# Designing a minibinder against the TrpR-like protein YerC/YecD

The target is the TrpR-like protein YerC/YecD from the Terrabacteria group.

Target sequence: MTPDDWRTSATDELFDAILLVRDRHEAERFFRDLCTLSELHDMAQRWQVVRLLEEGRHYGEISRMTGASTATITRIASWLRHGTGGYRLVLERGAQGRPTARGGSPTR

Starting minibinder sequence: SLLDAFRDILEQNPDDEDVLRDELMDALADYFADDFRDAGPNDPPTSSKFAAMVDFFDKVFEGGGGIDPDEFLAEADRILSQ

Backbone model:
């Protein structure tokens, strides 16, 4: 409920474990063991929505391409601007190898 | 306010429903940002107003017909006033 109550020692340990994963192959194995298929698909869908928003795609296109609900897309769009910056951090690191879509690009 | 933002967007109504939907959804996203911060973006909705607004948007844009601004604003006002 409060902003500080969501973090626990258990979530700290999970984040530390994620930091030990070194490449895509290891991430596939760790998350496949950790998550149900539904959870993994939901996370993949949310990340796809983030990327498509960064590309400047219309919300209707994103819904059709990903199957994500309007609620999901709206929450992610809000979180990109008003959340913790975690999506932005990863998007910016990925942009080192390729340009981002307009609207979400760094000013450089 | 959210209704003022909706009114402005609808008055500048582009013929392209994709652009209209984007702008209305952005306004909605900004308005509920504090609610999402407290619950996170993937937890169950903490606001019945948000859920109702999303259902309303789905019906409006699922139909594919044009949007009557007065009817849109009246329904949005009703939802936000609950």
């Amino acid at each position: 409920m409060t902003p500080d109550d969501w973090r626990t020692s258990a979530t700290d340990e999970l984040f530390d474990a994620i930091l030990l994963v070194r490449d895509r192959h290891e991430a596939e194995r760790f998350f496949r063991d950790l998550c149900t298929l539904s959870e993994l698909h939901d996370m993949a869908q949310r990340w796809q929505v983030v990327r498509l928003l960064e590309e400047g795609r219309h919300y209707g296109e994103i819904s059709r391409m990903t199957g994500a609900s309007t609620a999901t897309i709206t929450r992610i769009a809000s979180w990109l601007r008003h959340g913790t910056g975690g999506y932005r951090l990863v998007l910016e690191r990925g942009a080192q190898g390729r340009p981002t879509a307009r609207g979400g690009s760094p000013t450089r | 306010s959210l209704l003022d933002a909706f009114r402005d967007i609808l008055e500048q109504n582009p013929d392209d429903e994709d652009v209209l939907r984007d702008e209305l959804m952005d306004a909605l996203a900004d308005y509920f940002a504090d609610d999402f911060r407290d619950a996170g973006p993937n937890d169950p909705p903490t606001s019945s107003k948000f859920a109702a607004m999303v259902d309303f948007f789905d019906k409006v844009f699922e139909g594919g017909g044009g949007i009557d601004p007065d009817e849109f604003l009246a329904e949005a006002d009703r939802i936000l006033s609950q």

All structures and binding outcomes described here are computed, not measured.

## 1. Arg37→Pro, Asp58→Asn, Lys59→Arg

With Arg37→Pro, Asp58→Asn and Lys59→Arg, the binder underperforms the starting design in silico by a wide margin. No reliable complex is predicted. Before the edits, binder Arg37 grazes target Trp79, binder Asp58 hydrogen-bonds to target Thr70, and binder Lys59 has no lasting contact. Proline lacks a backbone amide hydrogen and may disrupt the binder's second helix, although its effect is not isolated.

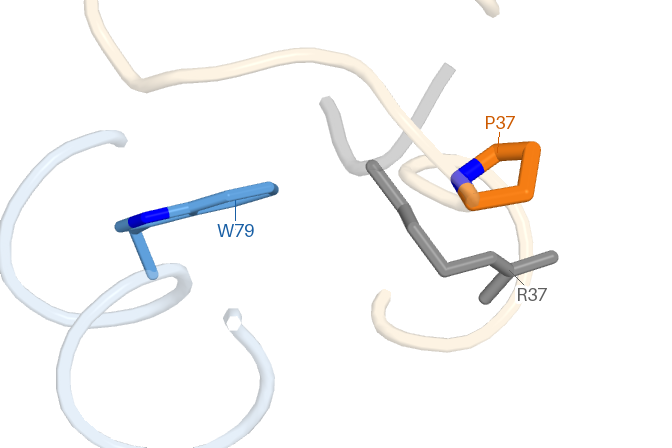
Binder edit Arg37→Pro near target Trp79, with the old side chain in gray, the new one in orange and the target in blue. Each close-up shows one of several predicted models, with close polar atoms joined by dashes; the description keeps to bonds found in a majority of the models.

## 2. Phe36→Gln, Arg37→Leu, Asn42→Asp

The mutant combining Phe36→Gln, Arg37→Leu and Asn42→Asp underperforms the running best, still the starting design, in silico. Binder Phe36 rests against target Arg75 and Ser78, whereas glutamine reaches only Arg75. In a binder loop, Asn42 hydrogen-bonds to target Arg46, which aspartate hardly reaches despite its complementary charge. Binder Leu37 gains packing against target Trp79 and His82, but the losses appear to outweigh it.

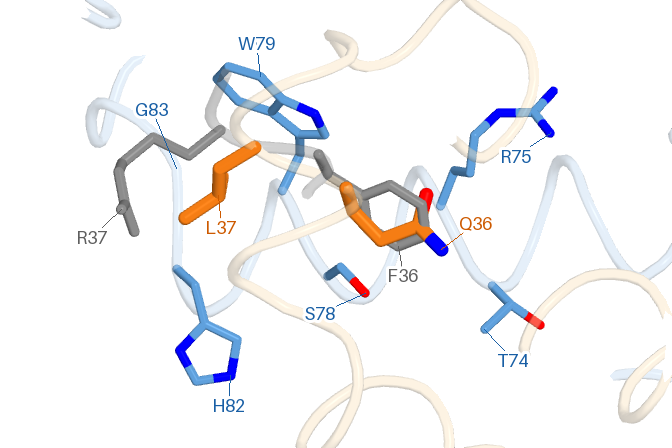
Binder edits Phe36→Gln and Arg37→Leu, with target Arg75, Ser78, Trp79 and His82.

## 3. Asp58→His

On its own, Asp58→His underperforms the running best in silico. Asp58, on the binder's third helix, hydrogen-bonds to target Thr70, while histidine finds no stable partner. A compact hydrogen-bond acceptor probably suits that threonine better than a ring does. A new backbone hydrogen bond from binder Asp43 to target Arg75 does not make up the difference.

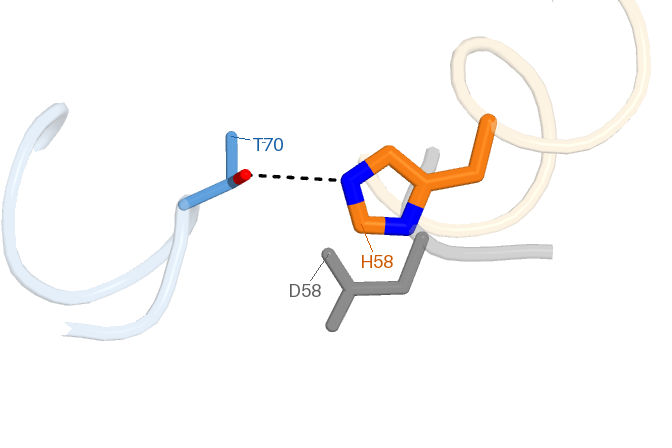
Binder edit Asp58→His beside target Thr70.

## 4. Asp26→Glu

Lengthening a second-helix side chain with Asp26→Glu gives a mutant that underperforms the running best in silico. Binder Asp26 forms a hydrogen bond with target Tyr59 and a salt bridge with target Arg81; glutamate only brushes them. The charge is unchanged, so the extra methylene likely misplaces the carboxylate without supplying useful packing in return.

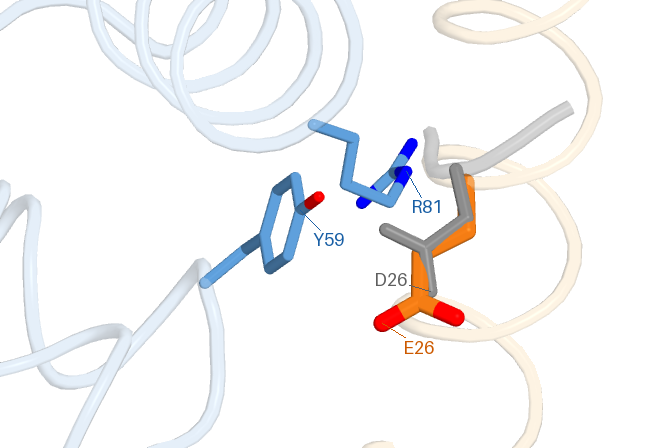
Binder edit Asp26→Glu with target Tyr59 and Arg81.

## 5. Asp22→Ser, Asp26→Phe, Asp58→Asn

Together, Asp22→Ser, Asp26→Phe and Asp58→Asn underperform the running best in silico. Binder Ser22 keeps the hydrogen bond to the backbone of target Tyr59 but lets go of target His58. Binder Phe26 exchanges aspartate's polar bonds for packing against target Ala77 and Arg81, leaving Tyr59 behind. Binder Asn58 still bonds to target Thr70. Each edit also removes a negative charge facing an arginine-rich surface, and none can be singled out.

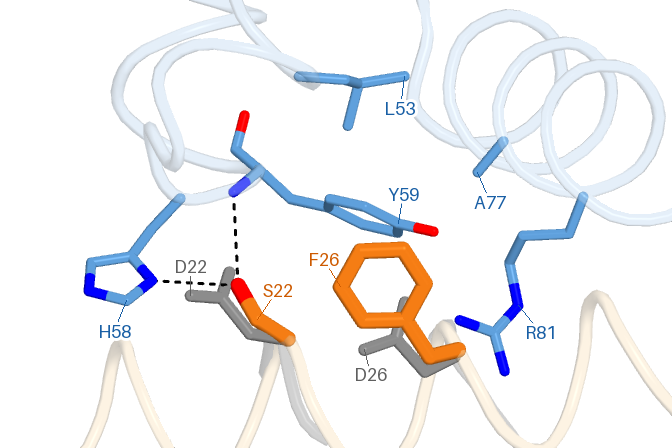
Binder edits Asp26→Phe and Asp22→Ser, with target His58, Tyr59, Ala77 and Arg81.

## 6. Asp22→Trp, Arg37→Leu, Pro41→Tyr

A mutant carrying Asp22→Trp, Arg37→Leu and Pro41→Tyr greatly underperforms the running best in silico. Its placement on the target is too uncertain to interpret. Beforehand, binder Asp22 hydrogen-bonds to target His58 and Tyr59, while binder Pro41 leans on target Trp79, which binder Arg37 skims. A bulky indole at the close polar contact of position 22 is a plausible cause, though losing the loop proline may also matter.

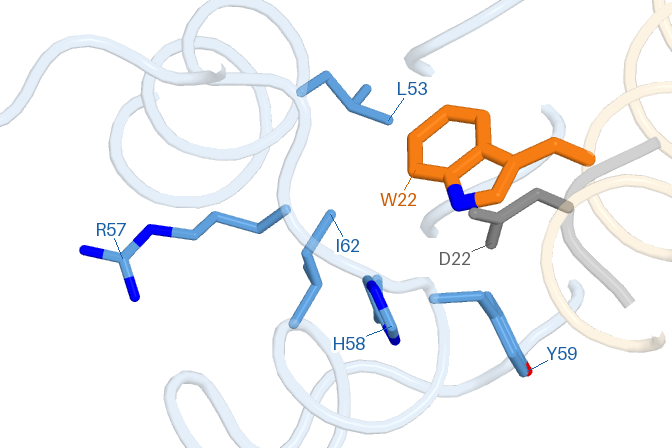
Binder edit Asp22→Trp near target Arg57, His58 and Tyr59.

## 7. Arg37→Leu

Made alone, Arg37→Leu outperforms the starting design in silico and becomes the running best. Where arginine only grazes target Trp79, binder Leu37 settles against both Trp79 and target His82. A nonpolar, helix-friendly side chain probably covers these rings better than a flexible, charged one. Binder Asp26 also gains packing against target Arg81. The setbacks of mutants 2 and 6 therefore seem to arise from the accompanying edits.

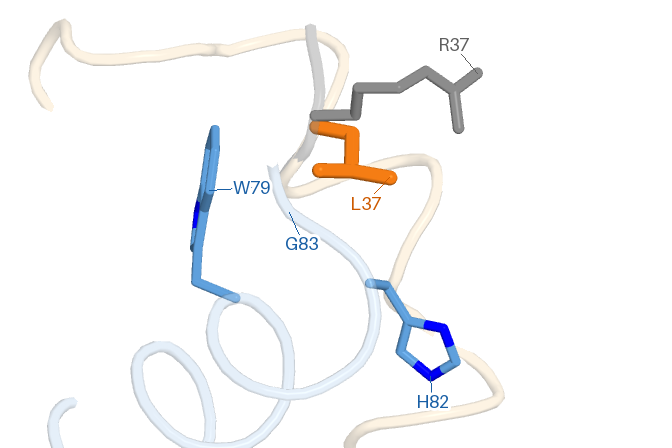
Binder edit Arg37→Leu with target Trp79, His82 and Gly83.

## 8. Met25→Phe, Asn42→Asp, Ile67→Val

Adding Met25→Phe, Asn42→Asp and Ile67→Val yields a mutant that outperforms the running best in silico, and all three edits are carried forward. Phe25, on the binder's second helix, retains methionine's contacts with target Tyr59 and Thr70 and here also reaches Thr74. Binder loop positions 42 and 67 have no persistent target contact immediately before or after the change. The broad, rigid ring is thus the likeliest contributor, but it is not tested alone.

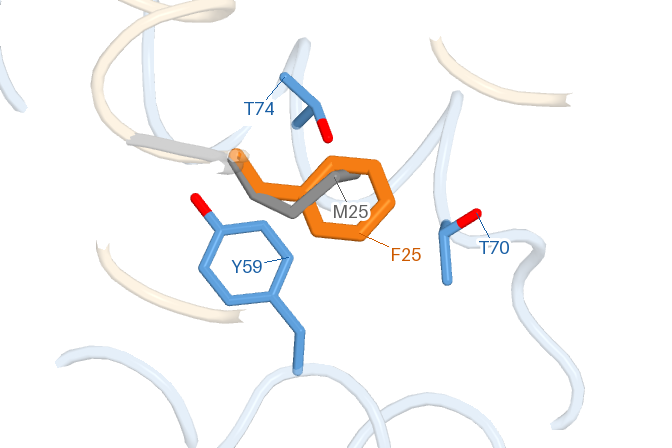
Binder edit Met25→Phe with target Tyr59, Thr70 and Thr74.

## 9. Ala52→Gly

The Ala52→Gly mutant roughly matches the running best in silico and is not adopted. Neither residue engages the target from this site on the binder's third helix. Glycine generally destabilizes helices, but no clear cost appears here.

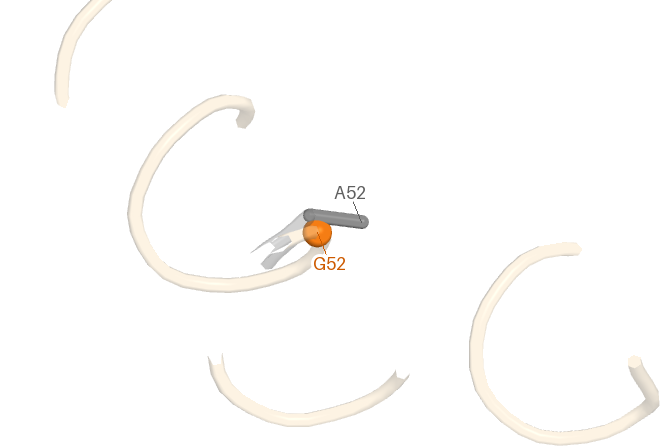
Binder edit Ala52→Gly, with no target residue near enough to be drawn.

## 10. Asp18→Gly, Phe36→Gln, Asp58→Ala

Combining Asp18→Gly, Phe36→Gln and Asp58→Ala makes the binder underperform the running best severely in silico. No dependable binding arrangement emerges. The edits remove binder side chains across the interface: Asp18 against target His58, Phe36 against target Arg75 and Ser78, and Asp58 bonded to target Thr70. Their costs may well accumulate.

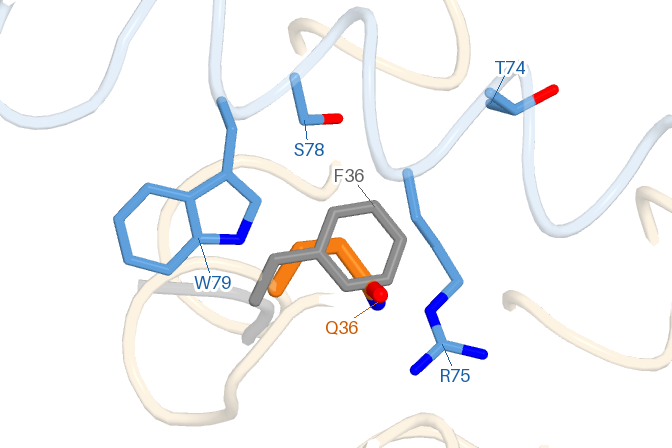
Binder edit Phe36→Gln near target Thr74, Arg75, Ser78 and Trp79.

## 11. Asp22→Leu

The single edit Asp22→Leu underperforms the running best in silico by a large margin. The mutant cannot be placed on the target with confidence. Binder Asp22 lies against target His58 and Tyr59, hydrogen-bonding to the histidine and to the tyrosine's backbone. Leucine's side chain can form neither bond, and may shield a backbone polar group from water without offering it a partner.

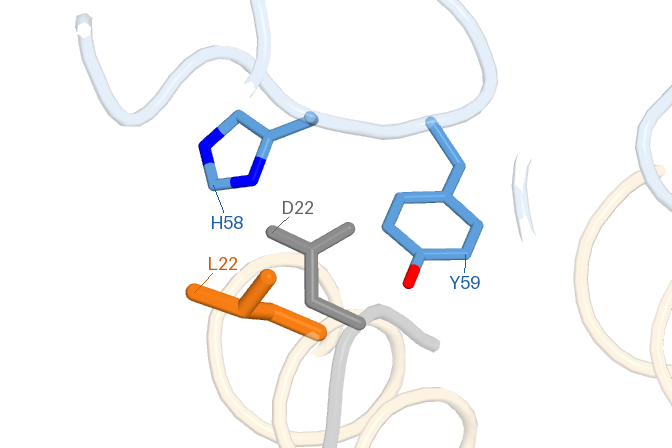
Binder edit Asp22→Leu beside target His58 and Tyr59.

## 12. Asp26→Leu, Phe36→Leu, Ala52→Gly

With Asp26→Leu, Phe36→Leu and Ala52→Gly, the mutant outperforms the running best in silico and replaces it. Binder Leu26 gives up the polar bonds to target Tyr59 and Arg81 but stays packed against both. Unlike Glu26 or Phe26, it may fit snugly against the tyrosine ring and the arginine's aliphatic stem at once.

Binder Leu36 keeps target Ser78 and loses Arg75, while binder Leu37 extends to target Gly83. Binder Gly52 remains out of contact and is neutral alone, so the gain probably lies with one or both new leucines.

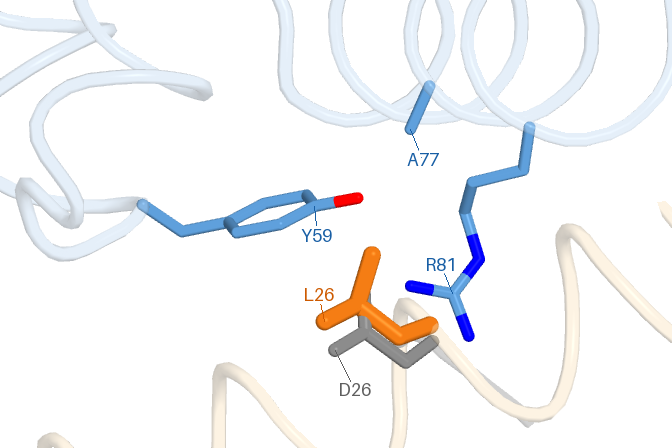
Binder edit Asp26→Leu with target Tyr59, Ala77 and Arg81.

## 13. Asp22→Ser

By itself, Asp22→Ser performs about level with the running best in silico, and aspartate stays. Binder Ser22 loses the hydrogen bond to target His58 and the packing against His58 and Tyr59, yet preserves the bond to the target's Tyr59 backbone. Set beside the leucine result, this suggests that the backbone bond is the position's main contribution.

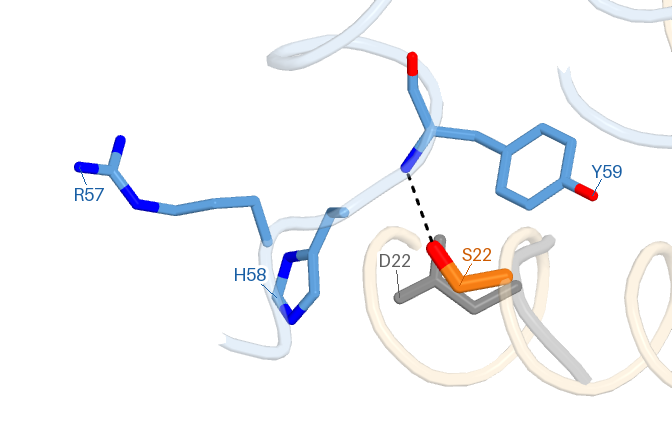
Binder edit Asp22→Ser with target Arg57, His58 and Tyr59.

## 14. Asp18→Asn, Phe25→Leu, Leu36→Ser

The mutant bearing Asp18→Asn, Phe25→Leu and Leu36→Ser heavily underperforms the running best in silico. Binder Asn18 still meets target His58, and binder Leu25 touches target Tyr59, Thr70 and Thr74. Binder Ser36, however, loses target Ser78 and only skims Arg75.

Other contacts shift too: binder Leu26 moves from target Tyr59 to Ala77, and binder Ala29 loses its packing with target Ala77 and its backbone hydrogen bond to Ser78. New contacts from binder Asp30 to target Ser78 and binder Phe50 to target Arg75 do not compensate. Smaller side chains may let the helix seat differently.

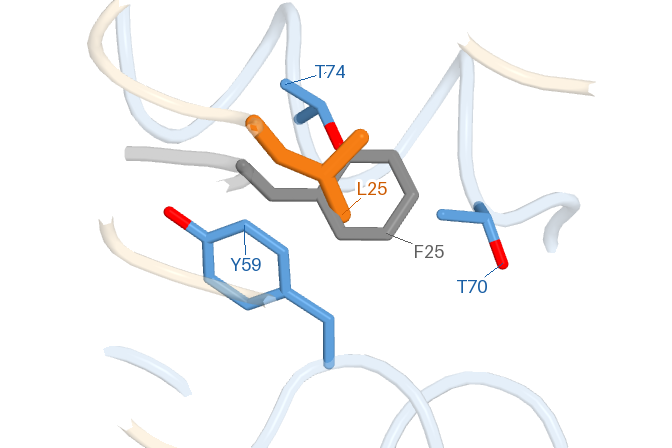
Binder edit Phe25→Leu with target Tyr59, Thr70 and Thr74.

## 15. Asp18→Asn, Asp30→Met, Ala33→Gly

Introduced together, Asp18→Asn, Asp30→Met and Ala33→Gly greatly underperform the running best in silico. The predicted complex is too uncertain to show new contacts. Among the old ones, binder Asp18 touches target His58, binder Asp30 forms a salt bridge with target Arg81 and a hydrogen bond with His82, and binder Ala33 rests on that same His82. Methionine cannot reproduce those polar bonds, and glycine may loosen the helix; either could contribute.

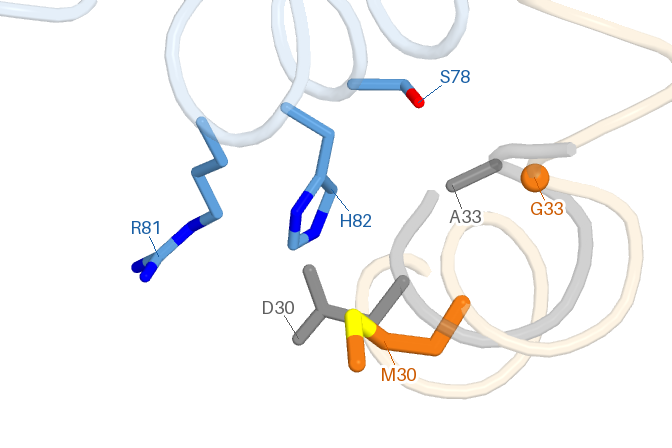
Binder edits Asp30→Met and Ala33→Gly near target Ser78, Arg81 and His82.

## 16. Asp18→Gly

Tested alone, Asp18→Gly underperforms the running best in silico. Binder Asp18 lies against target His58, a contact that nearly vanishes with glycine. Lost packing, a more flexible second helix, or both could be responsible.

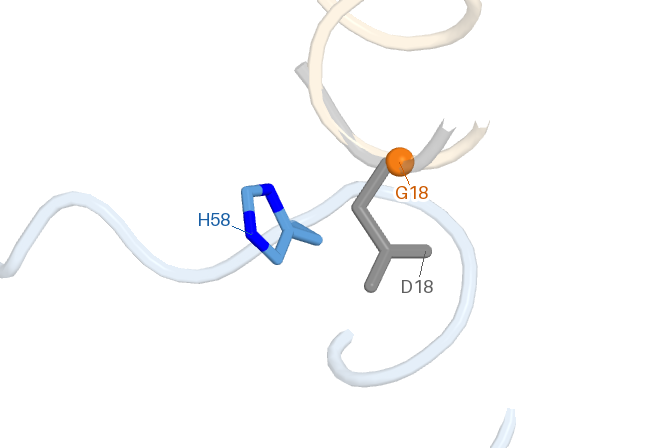
Binder edit Asp18→Gly beside target His58.

## 17. Val19→Gln, Arg21→Val, Asp38→Met

The second-helix edits Val19→Gln, Arg21→Val and Asp38→Met give a mutant that underperforms the running best in silico. Binder position 19 grazes target His58 either way. Binder Arg21 brushes target Tyr59, Gly60 and Thr70, valine only Tyr59, and binder Met38 gains a faint touch on target Pro3. These marginal contacts do not explain the result.

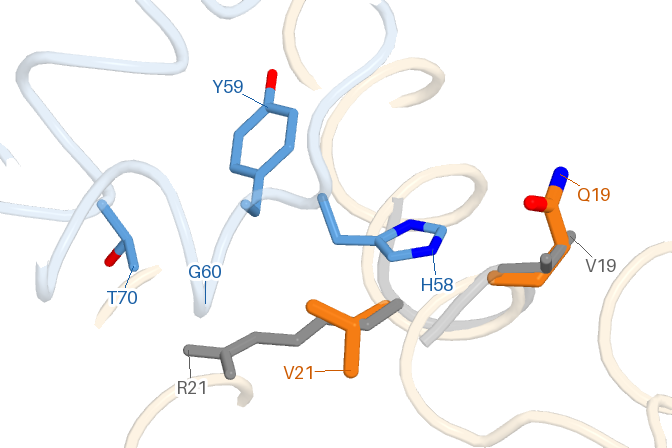
Binder edits Arg21→Val and Val19→Gln, with target His58, Tyr59, Gly60 and Thr70.

## 18. Phe25→Tyr, Leu37→Lys, Asp38→Gly

Carrying Phe25→Tyr, Leu37→Lys and Asp38→Gly, the binder underperforms the running best in silico. Its Tyr25 keeps the packing against target Tyr59 and Thr70. Its Lys37 still lies along target Trp79 and His82 and adds a hydrogen bond to the His82 backbone, but loses Gly83. Packing also lapses between binder Leu36 and target Ser78, and between binder Asp58 and target Thr70. Binder position 38 stays out of contact. Partly buried polar groups or a glycine-weakened helix might account for the decline.

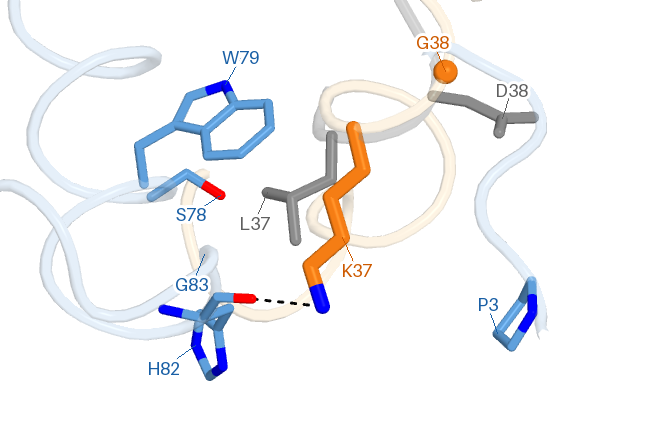
Binder edits Leu37→Lys and Asp38→Gly, with target Ser78, Trp79, His82 and Gly83.

## The final design

The overall best is mutant 12, which far outperforms the starting design in silico and has a confidently predicted interface. It carries Met25→Phe, Asp26→Leu, Phe36→Leu, Arg37→Leu, Asn42→Asp, Ala52→Gly and Ile67→Val.

Final sequence: SLLDAFRDILEQNPDDEDVLRDELFLALADYFADDLLDAGPDDPPTSSKFAGMVDFFDKVFEGGGGVDPDEFLAEADRILSQ

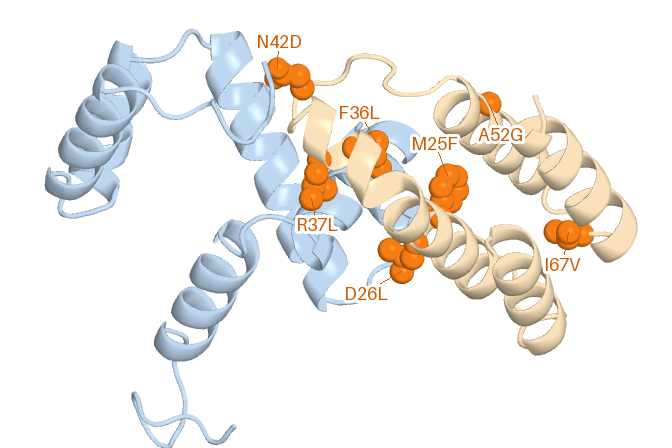
The final complex, with the target in pale blue, the binder in pale orange and side chains that differ from the start as orange spheres.

## What this target wants from a binder

The predictions favor an interface carried mainly by the binder's second helix, with nonpolar side chains covering the target's rings. The clearest case is binder Leu37 against target Trp79, His82 and Gly83. Supported only in combination are binder Phe25 against target Tyr59 and Thr70, binder Leu26 against target Tyr59 and Arg81, and binder Leu36 against target Ser78. Small alanines at binder positions 29 and 33 sit close to the target, while the third helix adds Phe50 and Val54 against target Thr74 and Ala71, respectively.

Around this packing, the predictions favor short polar side chains. Binder position 22 takes aspartate or serine to bond with the backbone of target Tyr59. Aspartate suits binder position 18 beside target His58, position 58 beside target Thr70 and, less certainly, position 30 beside target Arg81 and His82.

For predicted binding, the binder edits to avoid are large nonpolar residues at 22, glutamate at 26, histidine at 58 and glycine at 18. Polar residues at 36 and proline or lysine at 37 also look unfavorable, although each appears only alongside other edits.